User: The target is a DUF3168 domain-containing protein from Alphaproteobacteria: MSASNELQSLIYDRLVEDAGVHSVCGDRIYDNVPGNVDFPYVTFGPSDVVEDDAECMTGRIETVQLDCWSRQQGRMKEVKSLADAVKAALHEYAGEMTVNALVEMRVTGLRFFKDPDNITAHGVVTVECMVEES

The starting nanobody is: QVQLQESGGGLVQAGGSLRLSCAAAGRTLSLYDMGWFRQAPGKEREFVGTMFLKNGYTYYADSVKGRFIISRDNAKNTVYLQMNSLKPEDTAVYYCAATDSPFYEEDDYDYWGQGTQVTVSS

Backbone model:
């Protein structure tokens, strides 16, 4: 299993089990958004991988984006609550991967945007993950 | 501090294309999230799109999604806005903006250019 796929699975499992995230969006965490989705929800965005070989091990830094979506007539409270819950679940999470090893997970950014229709709010959570490859 | 200067604006017919440049001086653009904004006469400034520092991800306003593309040339310390399939409602002054903060809301950029005029004739 690739390090990127295993990392995505780890993040998904962590978010689905987290009570804080669940209280805001339930289990609505998607890699591929269903055709008729209820708000709020979280999606996996693009990721970026940089190889980071240390002296005695092979590693990578993967930056993962999680997108939080809310539709509360342009109000930002719900999307901010969801993004904060995602941050609380993932920042410095010490989860275990099966093939590869998670060394460190850090939320490094929170950014918020409102769509021009003033109805949909978007929160972008940037997560930096250091992974030791097997 | 980074200093930003837009260029490349002008008059173009509807359906045409135009590429704006945002040249930076003082600091390298690779240190910033970069945003594009626009303001039509008598209207509030509106978000057009952004490019994130960490992963190069781009996010666009719905009104321009699929027509506008943000790119970066680090060697020239310049960010571009490629505008395709232009419409009269795209007529505005376009601004580039930069922030080195990873925690911000829309419009909360620290550094702004002076703007370049784009006029789309029907």
């Amino acid at each position: 299993m690739s390090a990127s796929n295993e990392l995505q699975s780890l993040i998904y499992d962590r978010l689905v089990e987290d009570a804080g995230v669940h209280s805001v969006c339930g289990d609505r965490i998607y890699d591929n958004v269903p055709g008729n989705v209820d708000f709020p929800y979280v999606t996996f965005g693009p990721s970026d991988v940089v190889e980071d070989d240390a002296e005695c091990m092979t590693g990578r830094i993967e930056t993962v984006q999680l997108d939080c979506w809310s539709r509360q007539q342009g109000r930002m409270k719900e999307v901010k609550s969801l993004a904060d819950a995602v941050k609380a679940a993932l920042h410095e999470y010490a989860g275990e991967m099966t093939v590869n090893a998670l060394v460190e997970m850090r939320v490094t950014g929170l950014r918020f945007f409102k769509d021009p229709d003033n109805i949909t709010a978007h929160g972008v959570v940037t997560v930096e993950c250091m992974v030791e490859e097997s | 501090q980074v200093q930003l200067q837009e260029s490349g604006g002008g008059l173009v017919q509807a359906g045409g294309s135009l590429r704006l440049s945002c040249a930076a001086a003082g600091r390298t653009l690779s240190l910033y999230d970069m945003g594009w904004f626009r303001q039509a006469p008598g209207k509030e400034r509106e978000f057009v799109g952004t490019m994130f520092l960490k992963n190069g991800y781009t996010y666009y306003a719905d009104s321009v999604k699929g027509r506008f593309i943000i790119s970066r040339d680090n060697a020239k310390n310049t960010v571009y806005l490629q505008m395709n399939s232009l419409k009269p409602e795209d007529t505005a002054v376009y601004y580039c903006a930069a922030t080195d903060s990873p925690f911000y809301e829309e419009d909360d950029y620290d550094y702004w250019g002076q703007g370049t005029q784009v006029t789309v004739s029907s």

How does it sit on the target?

Reply: Its CDR3 pairs backbone to backbone with a target strand at Leu110 and Phe112, while CDR2 aromatics cover neighbouring strand residues, including Phe113. Numbering is sequential along each chain, without an antibody scheme. All structures and outcomes here are computed predictions, untested by experiment.

User: What does Y57H+P102R+F103L do?

Reply: The modelled interaction gets weaker. In the starting design, our baseline, binder Tyr57 rests on target Pro46 and Gln65, while Pro102 and Phe103 lie along target Thr108 to Leu110. The mutant has no reliable pose, so a cost from losing proline's rigidity or aromatic surface is only an inference.

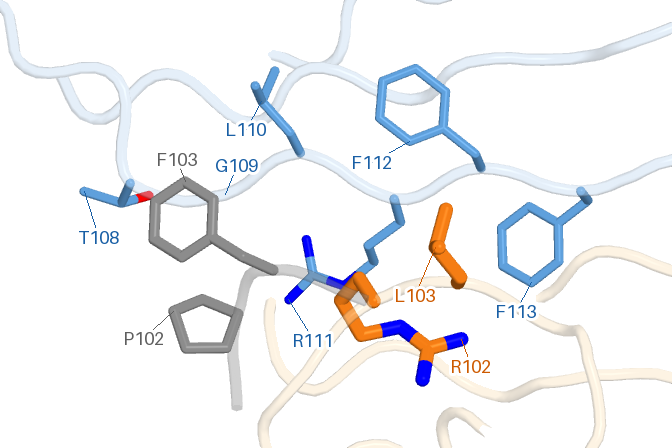
P102R+F103L overlaid on the baseline pose near target Thr108 to Phe113, with old side chains gray, new ones orange and target residues blue. In every panel, a dashed line is a polar contact in that particular model; the text counts only contacts that most of the models share.

User: And Y57L+Y59W, both in CDR2?

Reply: The predicted effect is negative. Binder Tyr59 lies against target Phe113 and His122 and hydrogen-bonds to Asp115. Tryptophan adds bulk and lacks the hydroxyl, while leucine removes the ring at 57. Their new contacts are uncertain.

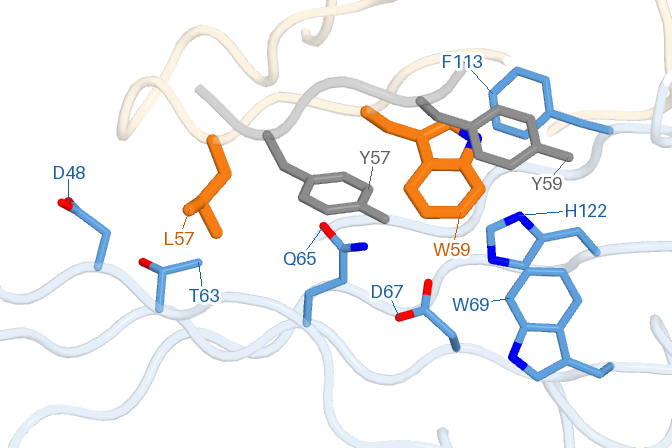
Y57L+Y59W beside target Gln65, Phe113 and His122.

User: What about Y57R+Y59K+Y104H?

Reply: This weakens the modelled interaction, leaving no trustworthy placement. Binder Tyr104 normally touches target Arg111 and Phe113. Shrinking that ring while swapping two others for flexible cations probably sacrifices packing.

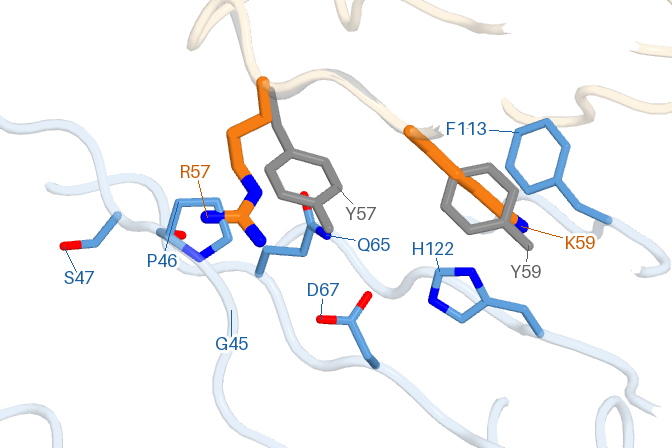
Y57R+Y59K overlaid on the baseline pose near target Pro46, Gln65 and Phe113.

User: How does N55D+Y104Q fare?

Reply: Its predicted effect is negative. Binder Asn55 hydrogen-bonds to target Gln65, and aspartate cannot donate as that amide can; Gln104 offers no ring to target Phe113. With the pose unresolved, either could be responsible.

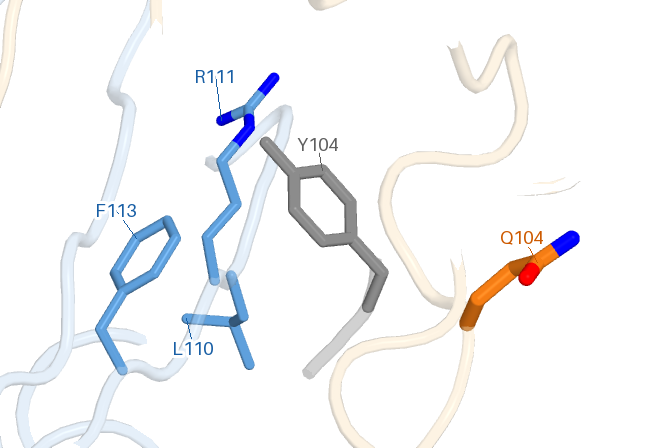
Y104Q superimposed on the baseline pose beside target Leu110, Arg111 and Phe113.

User: Suppose CDR3 takes P102D+F103D+E105D?

Reply: The modelled interaction weakens. Binder Glu105 forms a salt bridge with target Lys80, which shorter aspartate may struggle to reach. The other replacements put charges where nonpolar rings meet the strand. No dependable pose confirms either explanation.

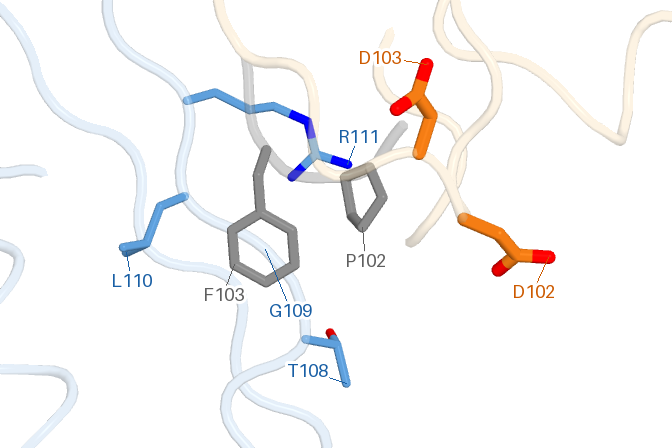
P102D+F103D placed on the baseline pose along target Thr108 to Arg111.

User: What happens with N55R+Y57K+Y109I?

Reply: The predicted effect is negative, and the placement unclear. Binder Tyr109 only grazes target Phe113, so disturbing the CDR2 contacts with target Pro46 and Gln65 seems the likelier cause.

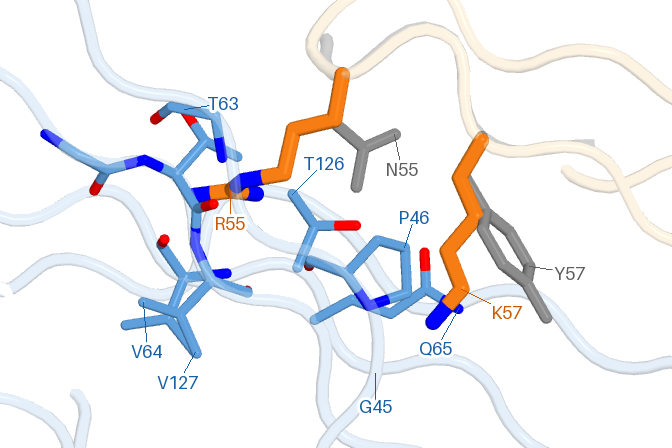
N55R+Y57K overlaid on the baseline pose near target Pro46, Asp48 and Gln65.

User: And Y57F+Y59I+Y104W?

Reply: The modelled interaction gets much stronger, and this mutant becomes the baseline. Binder Trp104 keeps the backbone bonds and the packing against target Arg111 and Phe113, where its broader ring may outweigh a lost hydrogen bond to Arg111. Phe57 additionally reaches target Ser47 and Asp48, and Ile59 trades the bond to target Asp115 for contact with Val124.

Elsewhere, binder Asn55 meets target Asp48, binder Thr50 and Phe52 leave target Phe113, and binder Lys54 loses its salt bridge to target Glu128. No single replacement can take the credit.

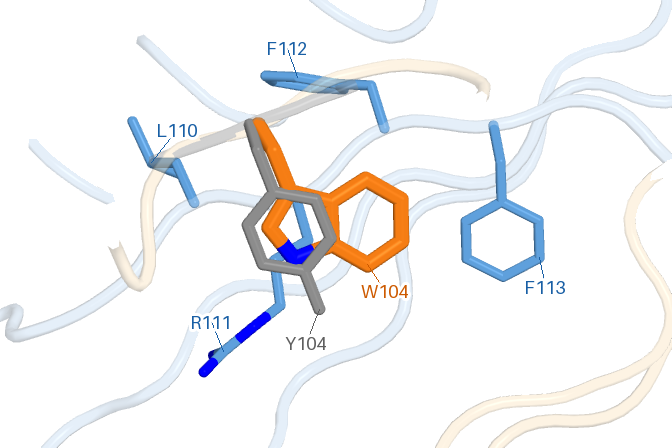
Y104W beside target Leu110, Arg111, Phe112 and Phe113.

User: From there, what does F52L+I59Y+F103Y do?

Reply: The predicted effect is strongly negative. Binder Phe52 sits against target Arg111 and Val124, a space leucine may fill poorly. Without a credible pose, that cannot be separated from the effects of the tyrosines.

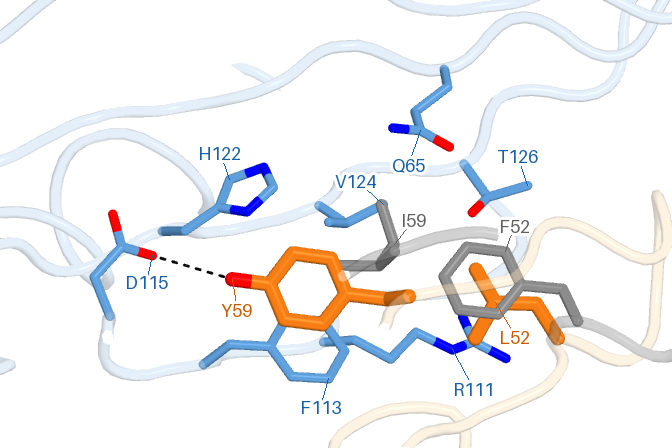
F52L+I59Y among target Arg111, Phe113, His122 and Val124.

User: What about F103Y+Y109F?

Reply: The modelled interaction strengthens, and both replacements carry forward. Binder Tyr103 covers target Thr108, Gly109 and Leu110 just as phenylalanine does, and position 109 has no persistent contact before or after. Binder Lys54 regains its bridge to target Glu128, but the local contacts do not explain the gain.

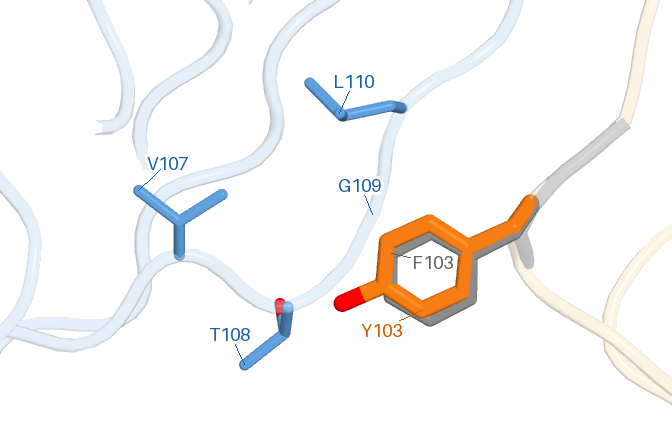
F103Y alongside target Val107 to Leu110.

User: How does P102S+W104S+E106D compare?

Reply: The modelled interaction is far weaker, with no settled pose. All three baseline residues make backbone bonds to the target strand. Serines may loosen this loop, and Ser104 cannot match tryptophan's coverage of target Arg111 and Phe113.

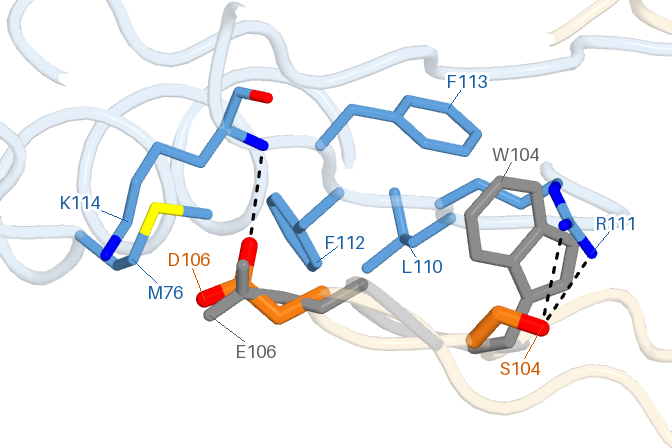
W104S+E106D near target Arg111, Phe113 and Lys114.

User: And P102K+Y103F+W104H?

Reply: A large negative effect is predicted. The geometry is uncertain, but histidine offers target Phe113 less surface than tryptophan, and lysine brings positive charge toward the strand bearing target Arg111. Binder position 103 also loses its hydroxyl.

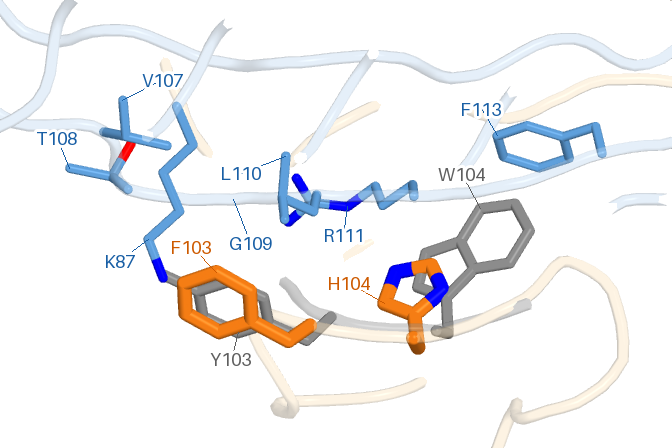
Y103F+W104H beside target Thr108, Arg111 and Phe113.

User: What comes of K54R+I59Y+W104Y?

Reply: The modelled interaction gets weaker. Binder Arg54 merely brushes target Glu128, losing the salt bridge, and framework Glu46 and Ala61 leave target Pro116. Tyr104 keeps tryptophan's partners with a smaller ring. These changes apparently outweigh gains that include a hydrogen bond from binder Tyr59 to target His122.

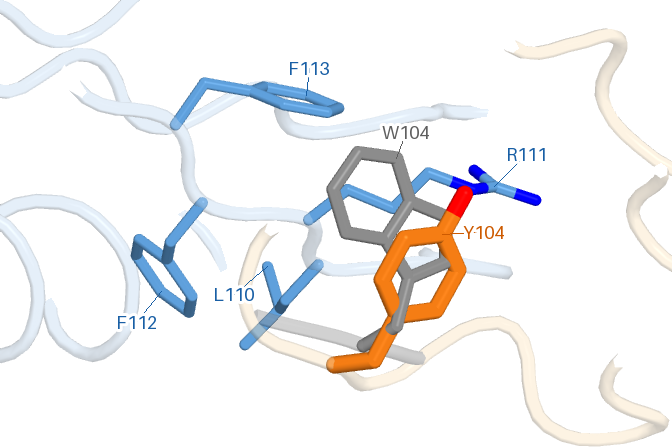
W104Y against target Leu110 to Phe113.

User: What does N55Q+F57Y+I59Y give?

Reply: The predicted effect is positive, making this the baseline. Binder Tyr57 retains phenylalanine's packing and adds hydrogen bonds to the backbone of target Ser47 and Asp48. Tyr59 reaches target His122 as well as Phe113 and Val124, while Gln55 stays against target Asp48. Together they plausibly offset the loss of binder Lys54's salt bridge.

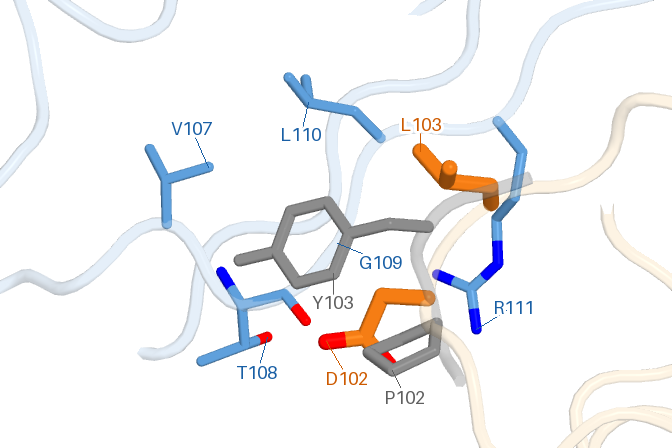
P102D+Y103L overlaid on the baseline pose along target Val107 to Arg111.

User: That last comparison comes after F52D+P102D+Y103L. How does this earlier mutant fare against its own baseline, still carrying Phe57 and Ile59?

Reply: Its modelled interaction is much weaker, with no reliable pose, so it is not carried forward. Aspartates replace binder Phe52, which touches target Arg111 and Val124, and Pro102, which touches target Thr108 and Gly109. Burying charge there is probably costly, and Leu103 removes another ring from the strand.

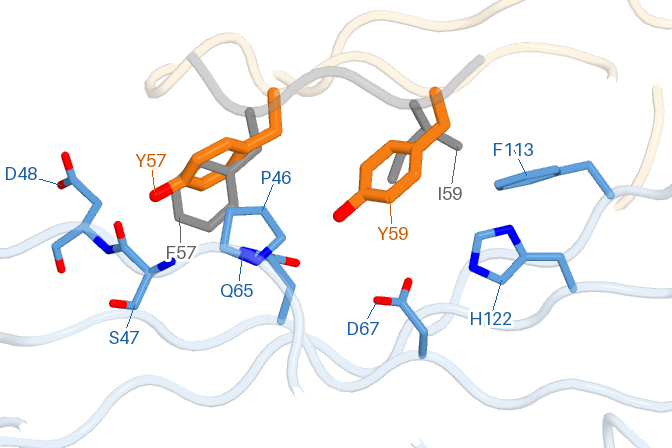
F57Y+I59Y near target Ser47, Asp48, Phe113 and His122.

User: With N55Q+F57Y+I59Y in place, what about Y57L+Y59N+E105M?

Reply: The predicted effect is sharply negative. Leucine cannot make binder Tyr57's side-chain hydrogen bonds, asparagine offers target Phe113 less surface, and methionine cannot form a salt bridge with target Lys80. The pose is too uncertain to apportion the loss.

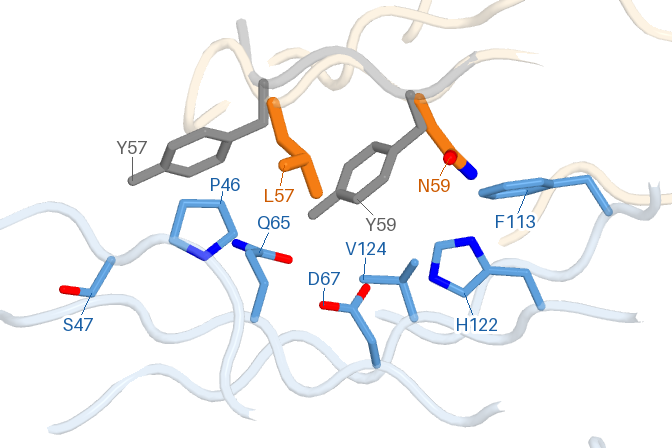
Y57L+Y59N superimposed on the baseline pose near target Pro46, Phe113 and His122.

User: And L53F+P102K+E106K?

Reply: The modelled interaction weakens, although the backbone bonds survive. Binder Lys106 touches target Met76 but loses glutamate's salt bridge to target Lys114, a plausible cause. Lys102 shifts its packing from target Gly109 to Thr108, and position 53 hardly reaches target Arg111 either way.

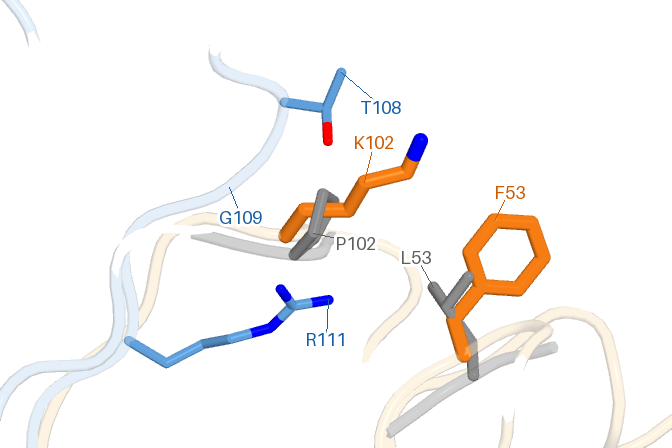
L53F+P102K beside target Thr108, Gly109 and Arg111.

User: Which design comes out best overall?

Reply: The one carrying N55Q+F103Y+Y104W+Y109F relative to the start, with a much stronger modelled interaction: QVQLQESGGGLVQAGGSLRLSCAAAGRTLSLYDMGWFRQAPGKEREFVGTMFLKQGYTYYADSVKGRFIISRDNAKNTVYLQMNSLKPEDTAVYYCAATDSPYWEEDDFDYWGQGTQVTVSS

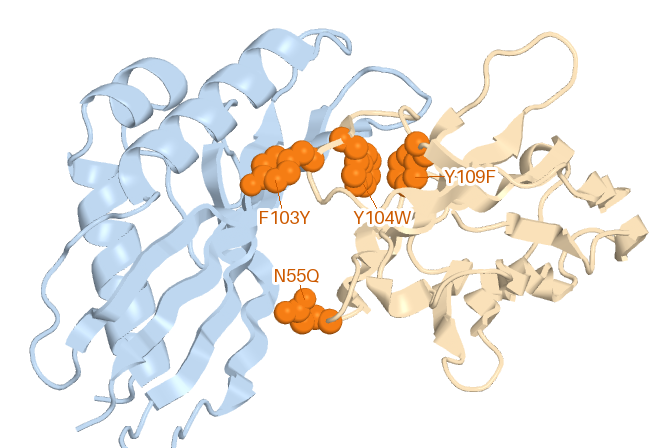
The whole final complex, with the target pale blue, the binder pale orange and side chains differing from the start as orange spheres.

User: What does this target want from a binder?

Reply: The predictions favor a CDR3 that pairs with the backbone of target Leu110 and Phe112. Binder Pro102 and Tyr103 line that strand, and Trp104 lays a broad ring over target Arg111 and Phe113. Acidic binder residues Asp33, Glu105 and Glu106 meet target Arg111, Lys80 and Lys114, respectively.

In CDR2, they favor aromatic coverage: Phe52 on target Arg111 and Val124, Tyr57 bonding to the backbone of target Ser47 and Asp48 with Gln55 nearby, and Tyr59 on target Phe113 and His122. Phe57 with Ile59 is also accommodated.

They disfavor combinations that shrink binder positions 52 or 104, put charge at 57 or 102, or remove the acids at 105 or 106. Because every mutant combines replacements, each single-position preference remains an inference.